# A minibinder against a cold shock domain-containing protein

The binder covered a loop and neighbouring strands on a cold shock domain-containing protein from Chloroflexota. The loop offered nonpolar side chains, polar groups and exposed backbone, while the strands carried several charges.

Target sequence: MKTAVSSTTDTAEKDLSFTPPATIQIDPQTGKYLGRMKWFNSRKGYGFIMRGGGEEIFFHKSNTLVDPEQLQEGQWVLYDVEETNKGPEATDVEPYEGDTSLLE

Starting binder, 77 residues: PMYLSYEEFREGVKSEEFRLAVFAPIREIKRQLKGSERLKQLIREFRRAMLRVLHGGGTEEEYRELYRLHQEILAQV

The predicted pose of the binder on its target:
């Protein structure tokens, strides 16, 4: 809702225990986008991924490859992007199992 | 990048820049054919084949399988 609007991004960034991605990145081994979990609300069944460059992307629990309860806030994830009537959504969301020390 | 011979593809795949150039059209195809279960399976197989080539130093058979899957994905459109 209004908490998910971009204006909340600045406040959430100050409260984060992790560094948001600086830019939108692609995993060259899989070709999927990289991002960090912002939050998932189990009662509403959706959440947001921080893409980079201050951008965020919506995802619904039906579009994860794992139980979304396994996705911790700040965790690196891989995702695809699909266009919908409501704008872009993340799909095929899964944990990133690679070396995160080189990611920014 | 997309219209490469097998030899050019095999040589290029070791490069991060080349791999990104290969995956960009695949993301476009996925966007165009959203909901296709066959395309999803092909992409998963392609990703697994890519990881096997990158981790194992790649045999000729592994590179040929990767190339074949790439062609199968391109053929979806």
């Amino acid at each position: 809702m209004k908490t998910a609007v971009s204006s909340t991004t600045d406040t959430a960034e100050k409260d984060l225990s992790f560094t948001p991605p600086a830019t939108i990145q692609i995993d060259p081994q899989t070709g999927k986008y990289l991002g960090r979990m912002k939050w998932f609300n189990s009662r509403k069944g959706y959440g947001f991924i921080m893409r980079g460059g201050g951008e965020e992307i919506f995802f619904h629990k039906s579009n994860t490859l794992v139980d979304p309860e396994q996705l911790q806030e700040g965790q690196w994830v891989l995702y695809d992007v699909e266009e919908t009537n409501k704008g872009p959504e993340a799909t095929d969301v899964e944990p990133y199992e690679g070396d995160t020390s080189l990611l920014e | 990048p997309m219209y490469l011979s097998y030899e050019e593809f095999r040589e290029g795949v070791k490069s991060e820049e080349f791999r990104l150039a290969v995956f960009a059209p695949i993301r476009e195809i996925k966007r165009q054919l959203k909901g296709s279960e066959r395309l999803k399976q092909l992409i998963r197989e392609f990703r697994r084949a890519m990881l096997r080539v990158l981790h194992g130093g790649g045999t000729e058979e592994e590179y040929r399988e990767l190339y074949r899957l790439h062609q199968e994905i391109l053929a979806q459109v």

All complexes were modelled, so structures and binding outcomes alike were predictions rather than measurements. Every replacement was made in the binder, and each mutant was built from and compared with the best design so far.

## Phenylalanine 23 to arginine, lysine 34 to leucine

Phe23, in helix 2, lay against the target loop from Pro28 to Gly31. Lys34, in a binder loop, hydrogen-bonded to the backbone of target Glu83.

With these replacements in place, predicted binding was far weaker. No reliable pose emerged. Losing the aromatic ring may have mattered, but neither change was tested alone.

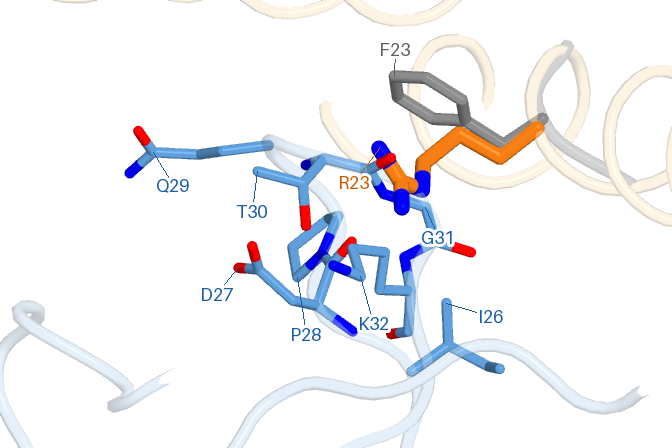
Phenylalanine 23 to arginine on the earlier pose near target Ile26 to Lys32, with the old side chain gray, the new one orange and target residues blue. Dashes in these pictures mark polar contacts in a single prediction; only those that persist from model to model count as bonds in the text.

## Arginine 19 to glycine, phenylalanine 23 to tyrosine

Arg19 hydrogen-bonded to the backbone of target Pro28, one helical turn from where Phe23 covered the loop.

The predicted effect on binding was negative. The binder shifted: Gly19 only grazed target Gln29, and Tyr23 rested on Thr30 alone. Binder Arg47 traded its links to target Thr30, Lys32 and Asp80 for a salt bridge with Glu94. Glycine, which removed a hydrogen bond and tends to loosen helices, was a plausible cause.

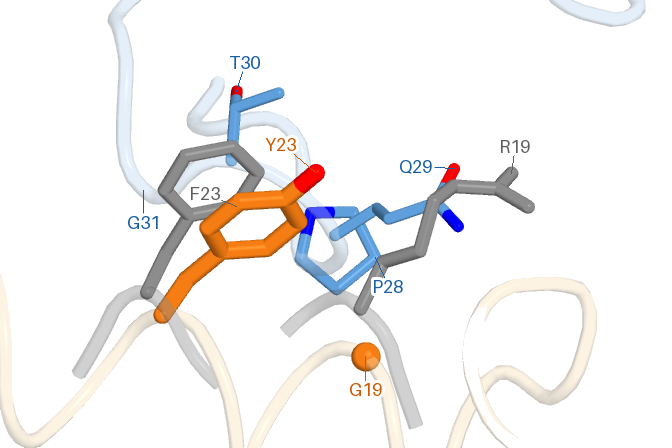
Arginine 19 to glycine and phenylalanine 23 to tyrosine, overlaid on the new pose near target Pro28 to Gly31.

## Arginine 19 to lysine, arginine 31 to histidine

In helix 2, Arg19 reached the backbone of target Pro28, whereas Arg31 had no lasting contact.

This mutant showed greatly reduced predicted binding and could not be placed with confidence. Lysine may have been a poor substitute for arginine's longer, forked hydrogen-bond donor.

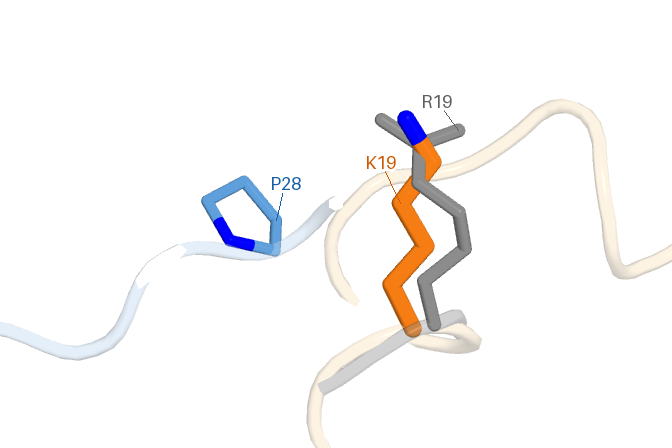
Arginine 19 to lysine on the earlier pose, beside target Pro28.

## Leucine 20 to phenylalanine, lysine 34 to tyrosine

Leu20, in helix 2, nestled against target Ile26 and Pro28, and Lys34 bonded to the backbone of target Glu83.

The pair was predicted to be strongly affinity-lowering, so the starting design stayed. Without a dependable pose, crowding by the larger ring at position 20 was only a possibility.

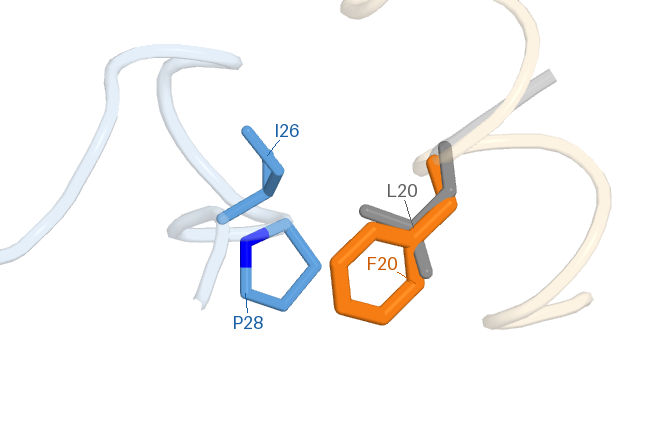
Leucine 20 to phenylalanine on the earlier pose, beside target Ile26 and Pro28.

## Phenylalanine 23 to tyrosine, arginine 48 to glutamate

Phe23 covered target Pro28 to Gly31, while Arg48, in helix 3, had no steady partner.

Relative to the best design so far, predicted binding improved greatly, and both replacements were carried forward. Tyr23 lay along target Gln29 to Gly31 and hydrogen-bonded to the Gln29 backbone. Binder His55 also gained a hydrogen bond to Gln29, while Glu48 made no steady contact. A ring with a hydroxyl seemed suited to exposed backbone, but tyrosine had also appeared in the weaker Gly19 mutant and could not take sole credit.

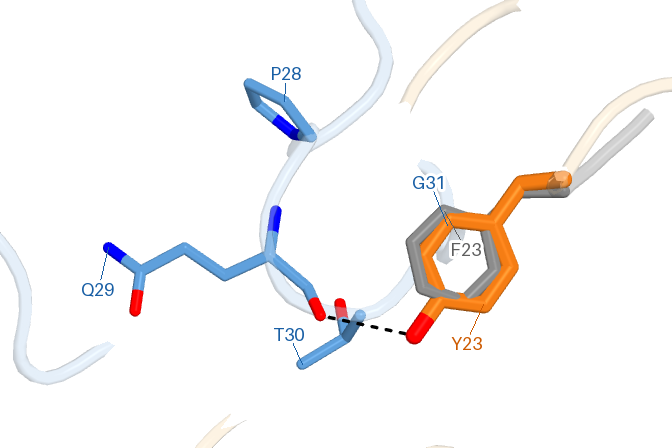
Phenylalanine 23 to tyrosine, beside target Pro28 to Gly31.

## Glutamate 16 to alanine, proline 25 to glutamate

Both positions lay in helix 2, where Glu16 leaned on target Pro28 and Pro25 had no regular contact.

With these replacements in place, modelled binding was stronger, and both were kept. Ala16 still touched Pro28, Glu25 found no steady partner, and binder Lys30 moved its salt bridge from target Asp80 to Glu82. Alanine favors helices and proline disrupts them, so a steadier helix may have explained the gain.

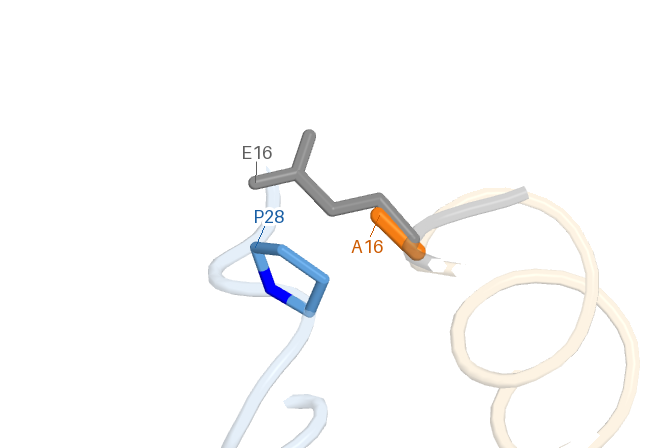
Glutamate 16 to alanine, beside target Pro28.

## Arginine 47 to lysine, leucine 54 to valine

From helix 3, Arg47 hydrogen-bonded to the backbone of target Thr30, lay against Thr30 and the like-charged Lys32, and formed a salt bridge with Asp80. Leu54 rested on target Gln29.

The computed effect on binding was strongly negative. Lys47 kept only the salt bridge. Val54 still met Gln29, but binder Tyr23 lost its hold on that residue. Positive charge alone apparently could not reproduce arginine's contacts, though valine may have shared the blame.

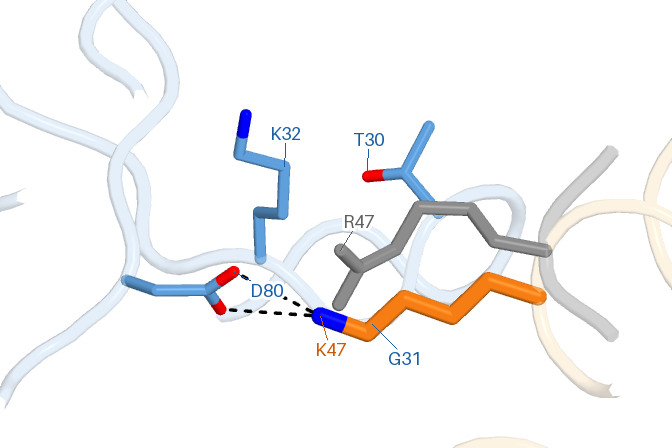
Arginine 47 to lysine, near target Thr30, Gly31, Lys32 and Asp80.

## Alanine 16 to glutamine, leucine 51 to glutamine

Ala16 touched target Pro28, and Leu51, in helix 3, covered target Gln29 and Thr30.

The mutant showed much lower predicted binding. Gln16 preserved its contact, but Gln51 only brushed its two partners, suggesting that nonpolar packing at position 51 had been valuable.

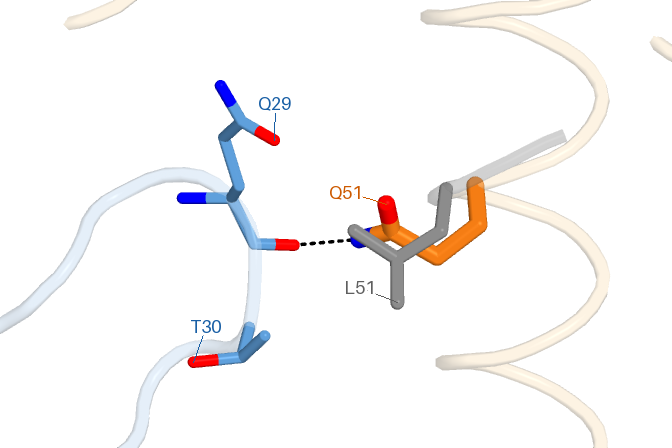
Leucine 51 to glutamine, beside target Gln29 and Thr30.

## Alanine 16 to arginine, leucine 54 to glutamate

Ala16 and Leu54 sat against target Pro28 and Gln29, respectively.

These replacements were predicted to lower affinity sharply. In a different pose, Arg16 bonded to the Pro28 backbone and touched Gln29, while Glu54 had no stable contact. The new hydrogen bond probably could not offset the lost leucine packing and the rearrangement.

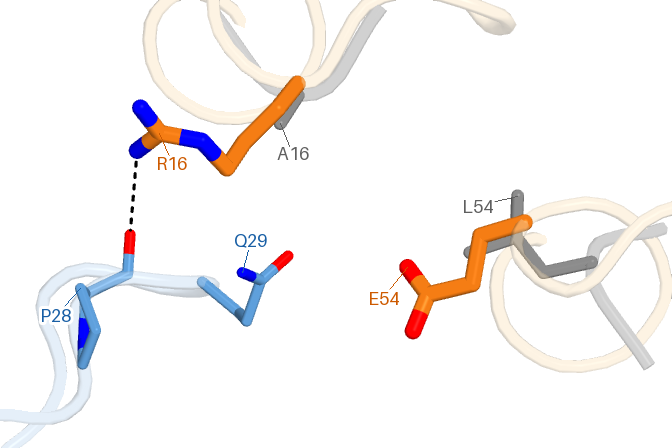
Alanine 16 to arginine and leucine 54 to glutamate, overlaid on the new pose near target Pro28 and Gln29.

## Tyrosine 23 to threonine, leucine 51 to phenylalanine

Tyr23 bonded to and covered the target loop, and Leu51 shared its contacts with target Gln29 and Thr30.

Against the best design so far, predicted binding deteriorated severely, with no trustworthy pose. Threonine may have been too small to cover the loop, or phenylalanine too bulky beside it.

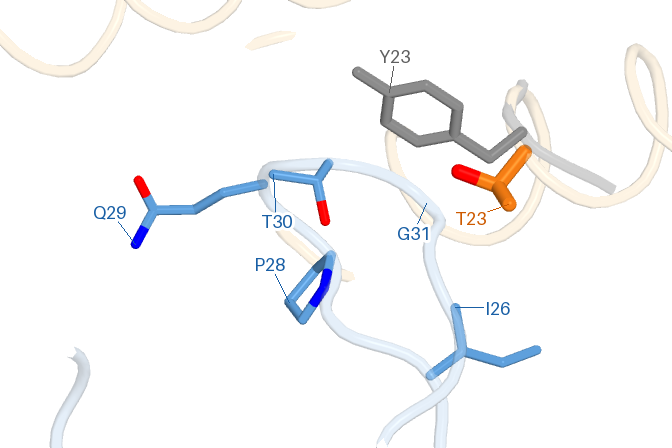
Tyrosine 23 to threonine on the earlier pose, near target Ile26 and Pro28 to Gly31.

## Lysine 34 to arginine, lysine 40 to glutamate

Lys34 by now had no persistent contact, while Lys40, in helix 3, formed a salt bridge with target Glu82.

With both replacements in place, predicted binding was about the same, and neither was kept. Arg34 grazed target Glu83, and Glu40 sat near the like-charged Glu82. The salt bridge seemed dispensable, as solvent-exposed ones often are.

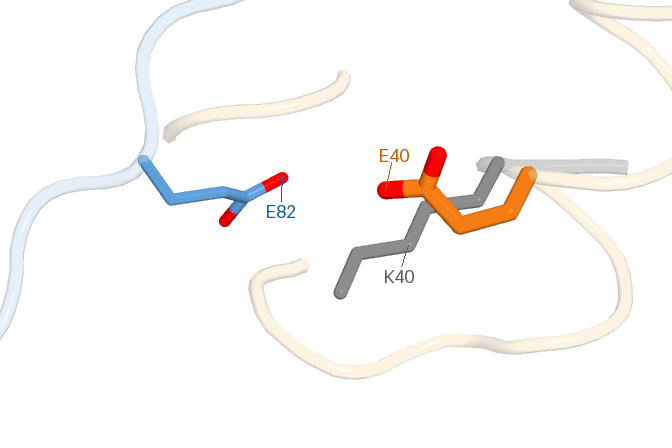
Lysine 40 to glutamate, beside target Glu82.

## Arginine 47 to tryptophan, leucine 54 to threonine

Arg47 spanned target Thr30, Lys32 and Asp80, and Leu54 touched target Gln29.

The predicted effect was heavily negative, and no convincing pose was found. Tryptophan cannot form a salt bridge and threonine offers less nonpolar surface than leucine, so either could have contributed.

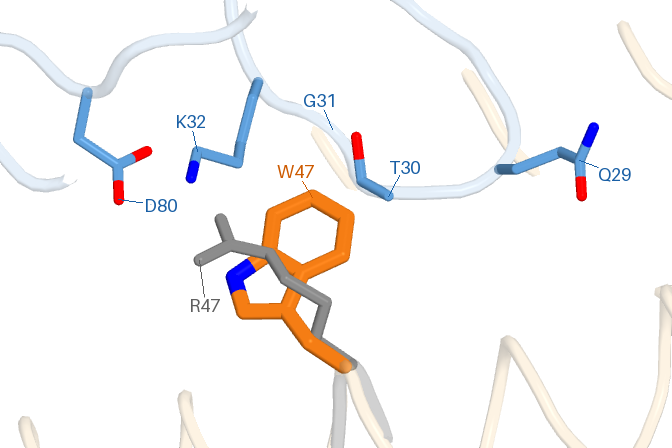
Arginine 47 to tryptophan on the earlier pose, near target Gln29 to Lys32 and Asp80.

## Leucine 20 to valine, leucine 54 to lysine

Leu20 contacted target Ile26 and Pro28, while Leu54 met target Gln29.

This mutant showed sharply reduced computed binding. Val20 reached only Pro28, Lys54 scarcely met Gln29, and binder Leu51 lost contact with target Thr30. Thinner packing around the loop was the likely cost.

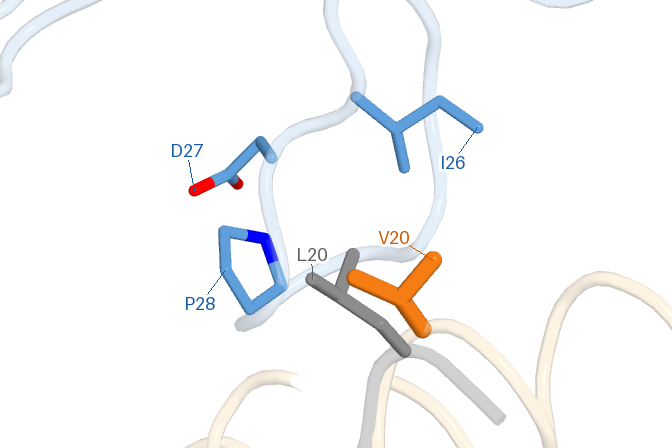
Leucine 20 to valine, beside target Ile26, Asp27 and Pro28.

## Tyrosine 23 to glutamine, arginine 47 to lysine

Tyr23 and Arg47 lay against the target loop and bonded to its backbone at Gln29 and Thr30, respectively.

The combination was predicted to be strongly affinity-lowering and gave no reliable pose. Both new side chains could still donate hydrogen bonds, hinting that the flat shapes of the originals mattered too.

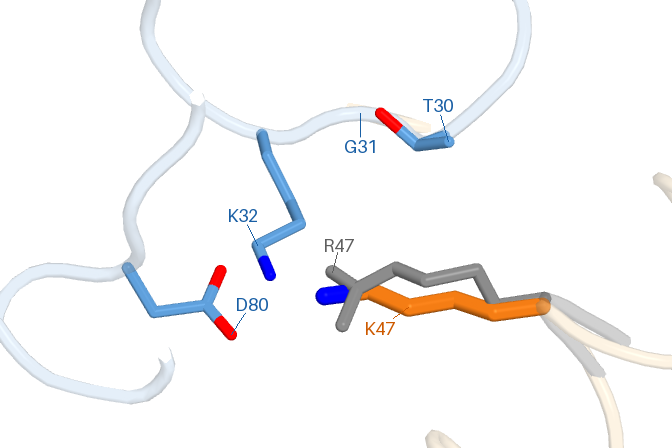
Arginine 47 to lysine on the earlier pose, near target Thr30 to Lys32 and Asp80.

## Arginine 27 to isoleucine, leucine 54 to glutamine

Arg27, in helix 2, bonded to the backbone of target Gly31 and leaned on Tyr33. Leu54 lay against target Gln29.

Relative to the best design so far, predicted binding deteriorated greatly. Ile27 touched target Ile26 and Tyr33, while binder Gln54 and Lys30 gained hydrogen bonds to the target backbone at Gln29 and Val81. However, the Gly31 bond vanished and binder Tyr23 let go of Gln29. These losses perhaps outweighed the gains.

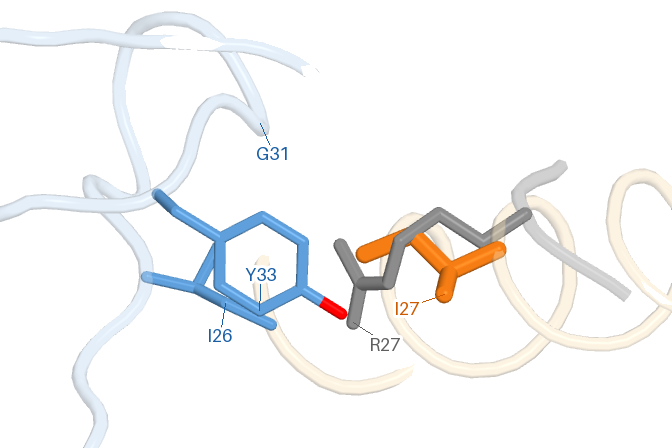
Arginine 27 to isoleucine, near target Ile26, Gly31 and Tyr33.

## Tyrosine 23 to phenylalanine, lysine 30 to arginine

Tyr23 hydrogen-bonded to the backbone of target Gln29, and Lys30, also in helix 2, paired with target Glu82.

With these replacements in place, expected binding was about the same, and neither was adopted. Phe23 covered target Gln29 to Gly31 without the hydrogen bond, Arg30 paired with target Asp80, and binder Leu51 slipped off Gln29. The ring probably mattered more than its hydroxyl, unless Arg30 compensated.

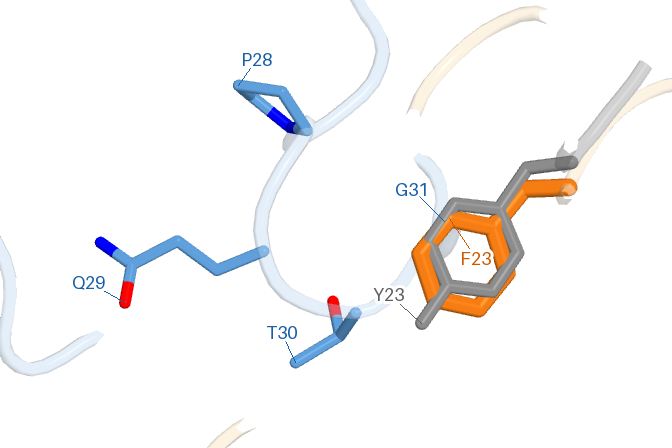
Tyrosine 23 to phenylalanine, beside target Pro28 to Gly31.

## The final design and what the target wanted

The best design overall carried glutamate 16 to alanine, phenylalanine 23 to tyrosine, proline 25 to glutamate and arginine 48 to glutamate. Its interface was modelled confidently, and its predicted binding far exceeded that of the start.

Final sequence: PMYLSYEEFREGVKSAEFRLAVYAEIREIKRQLKGSERLKQLIREFREAMLRVLHGGGTEEEYRELYRLHQEILAQV

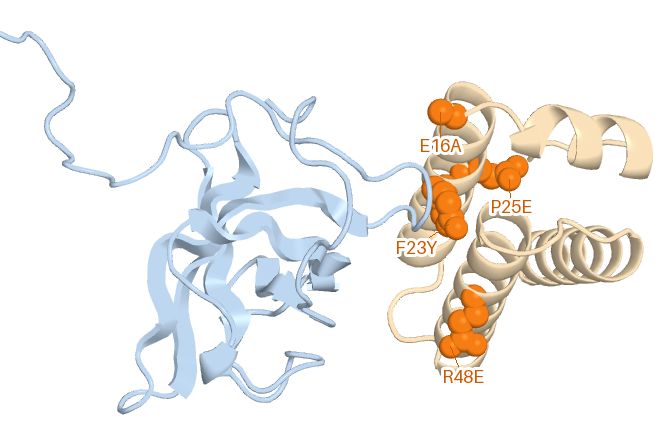
The final complex, with the target pale blue, the binder pale orange and side chains that differ from the start as orange spheres.

The predictions favored close packing around the target loop from Ile26 to Gly31. On the binder, that meant an aromatic ring at 23, leucines at 20, 51 and 54, and arginines at 27 and 47 to reach the loop's backbone. Arg47 also paired with target Asp80, and His55 hydrogen-bonded to target Gln29. Alanine at 16 together with removal of the proline at 25 was favored too, while the salt bridges from binder positions 30 and 40 appeared more adaptable.

Because replacements came in pairs, these preferences remained inferences. The predictions argued against losing the ring at 23, replacing either interface arginine, or exchanging the three leucines for shorter, bulkier or polar side chains.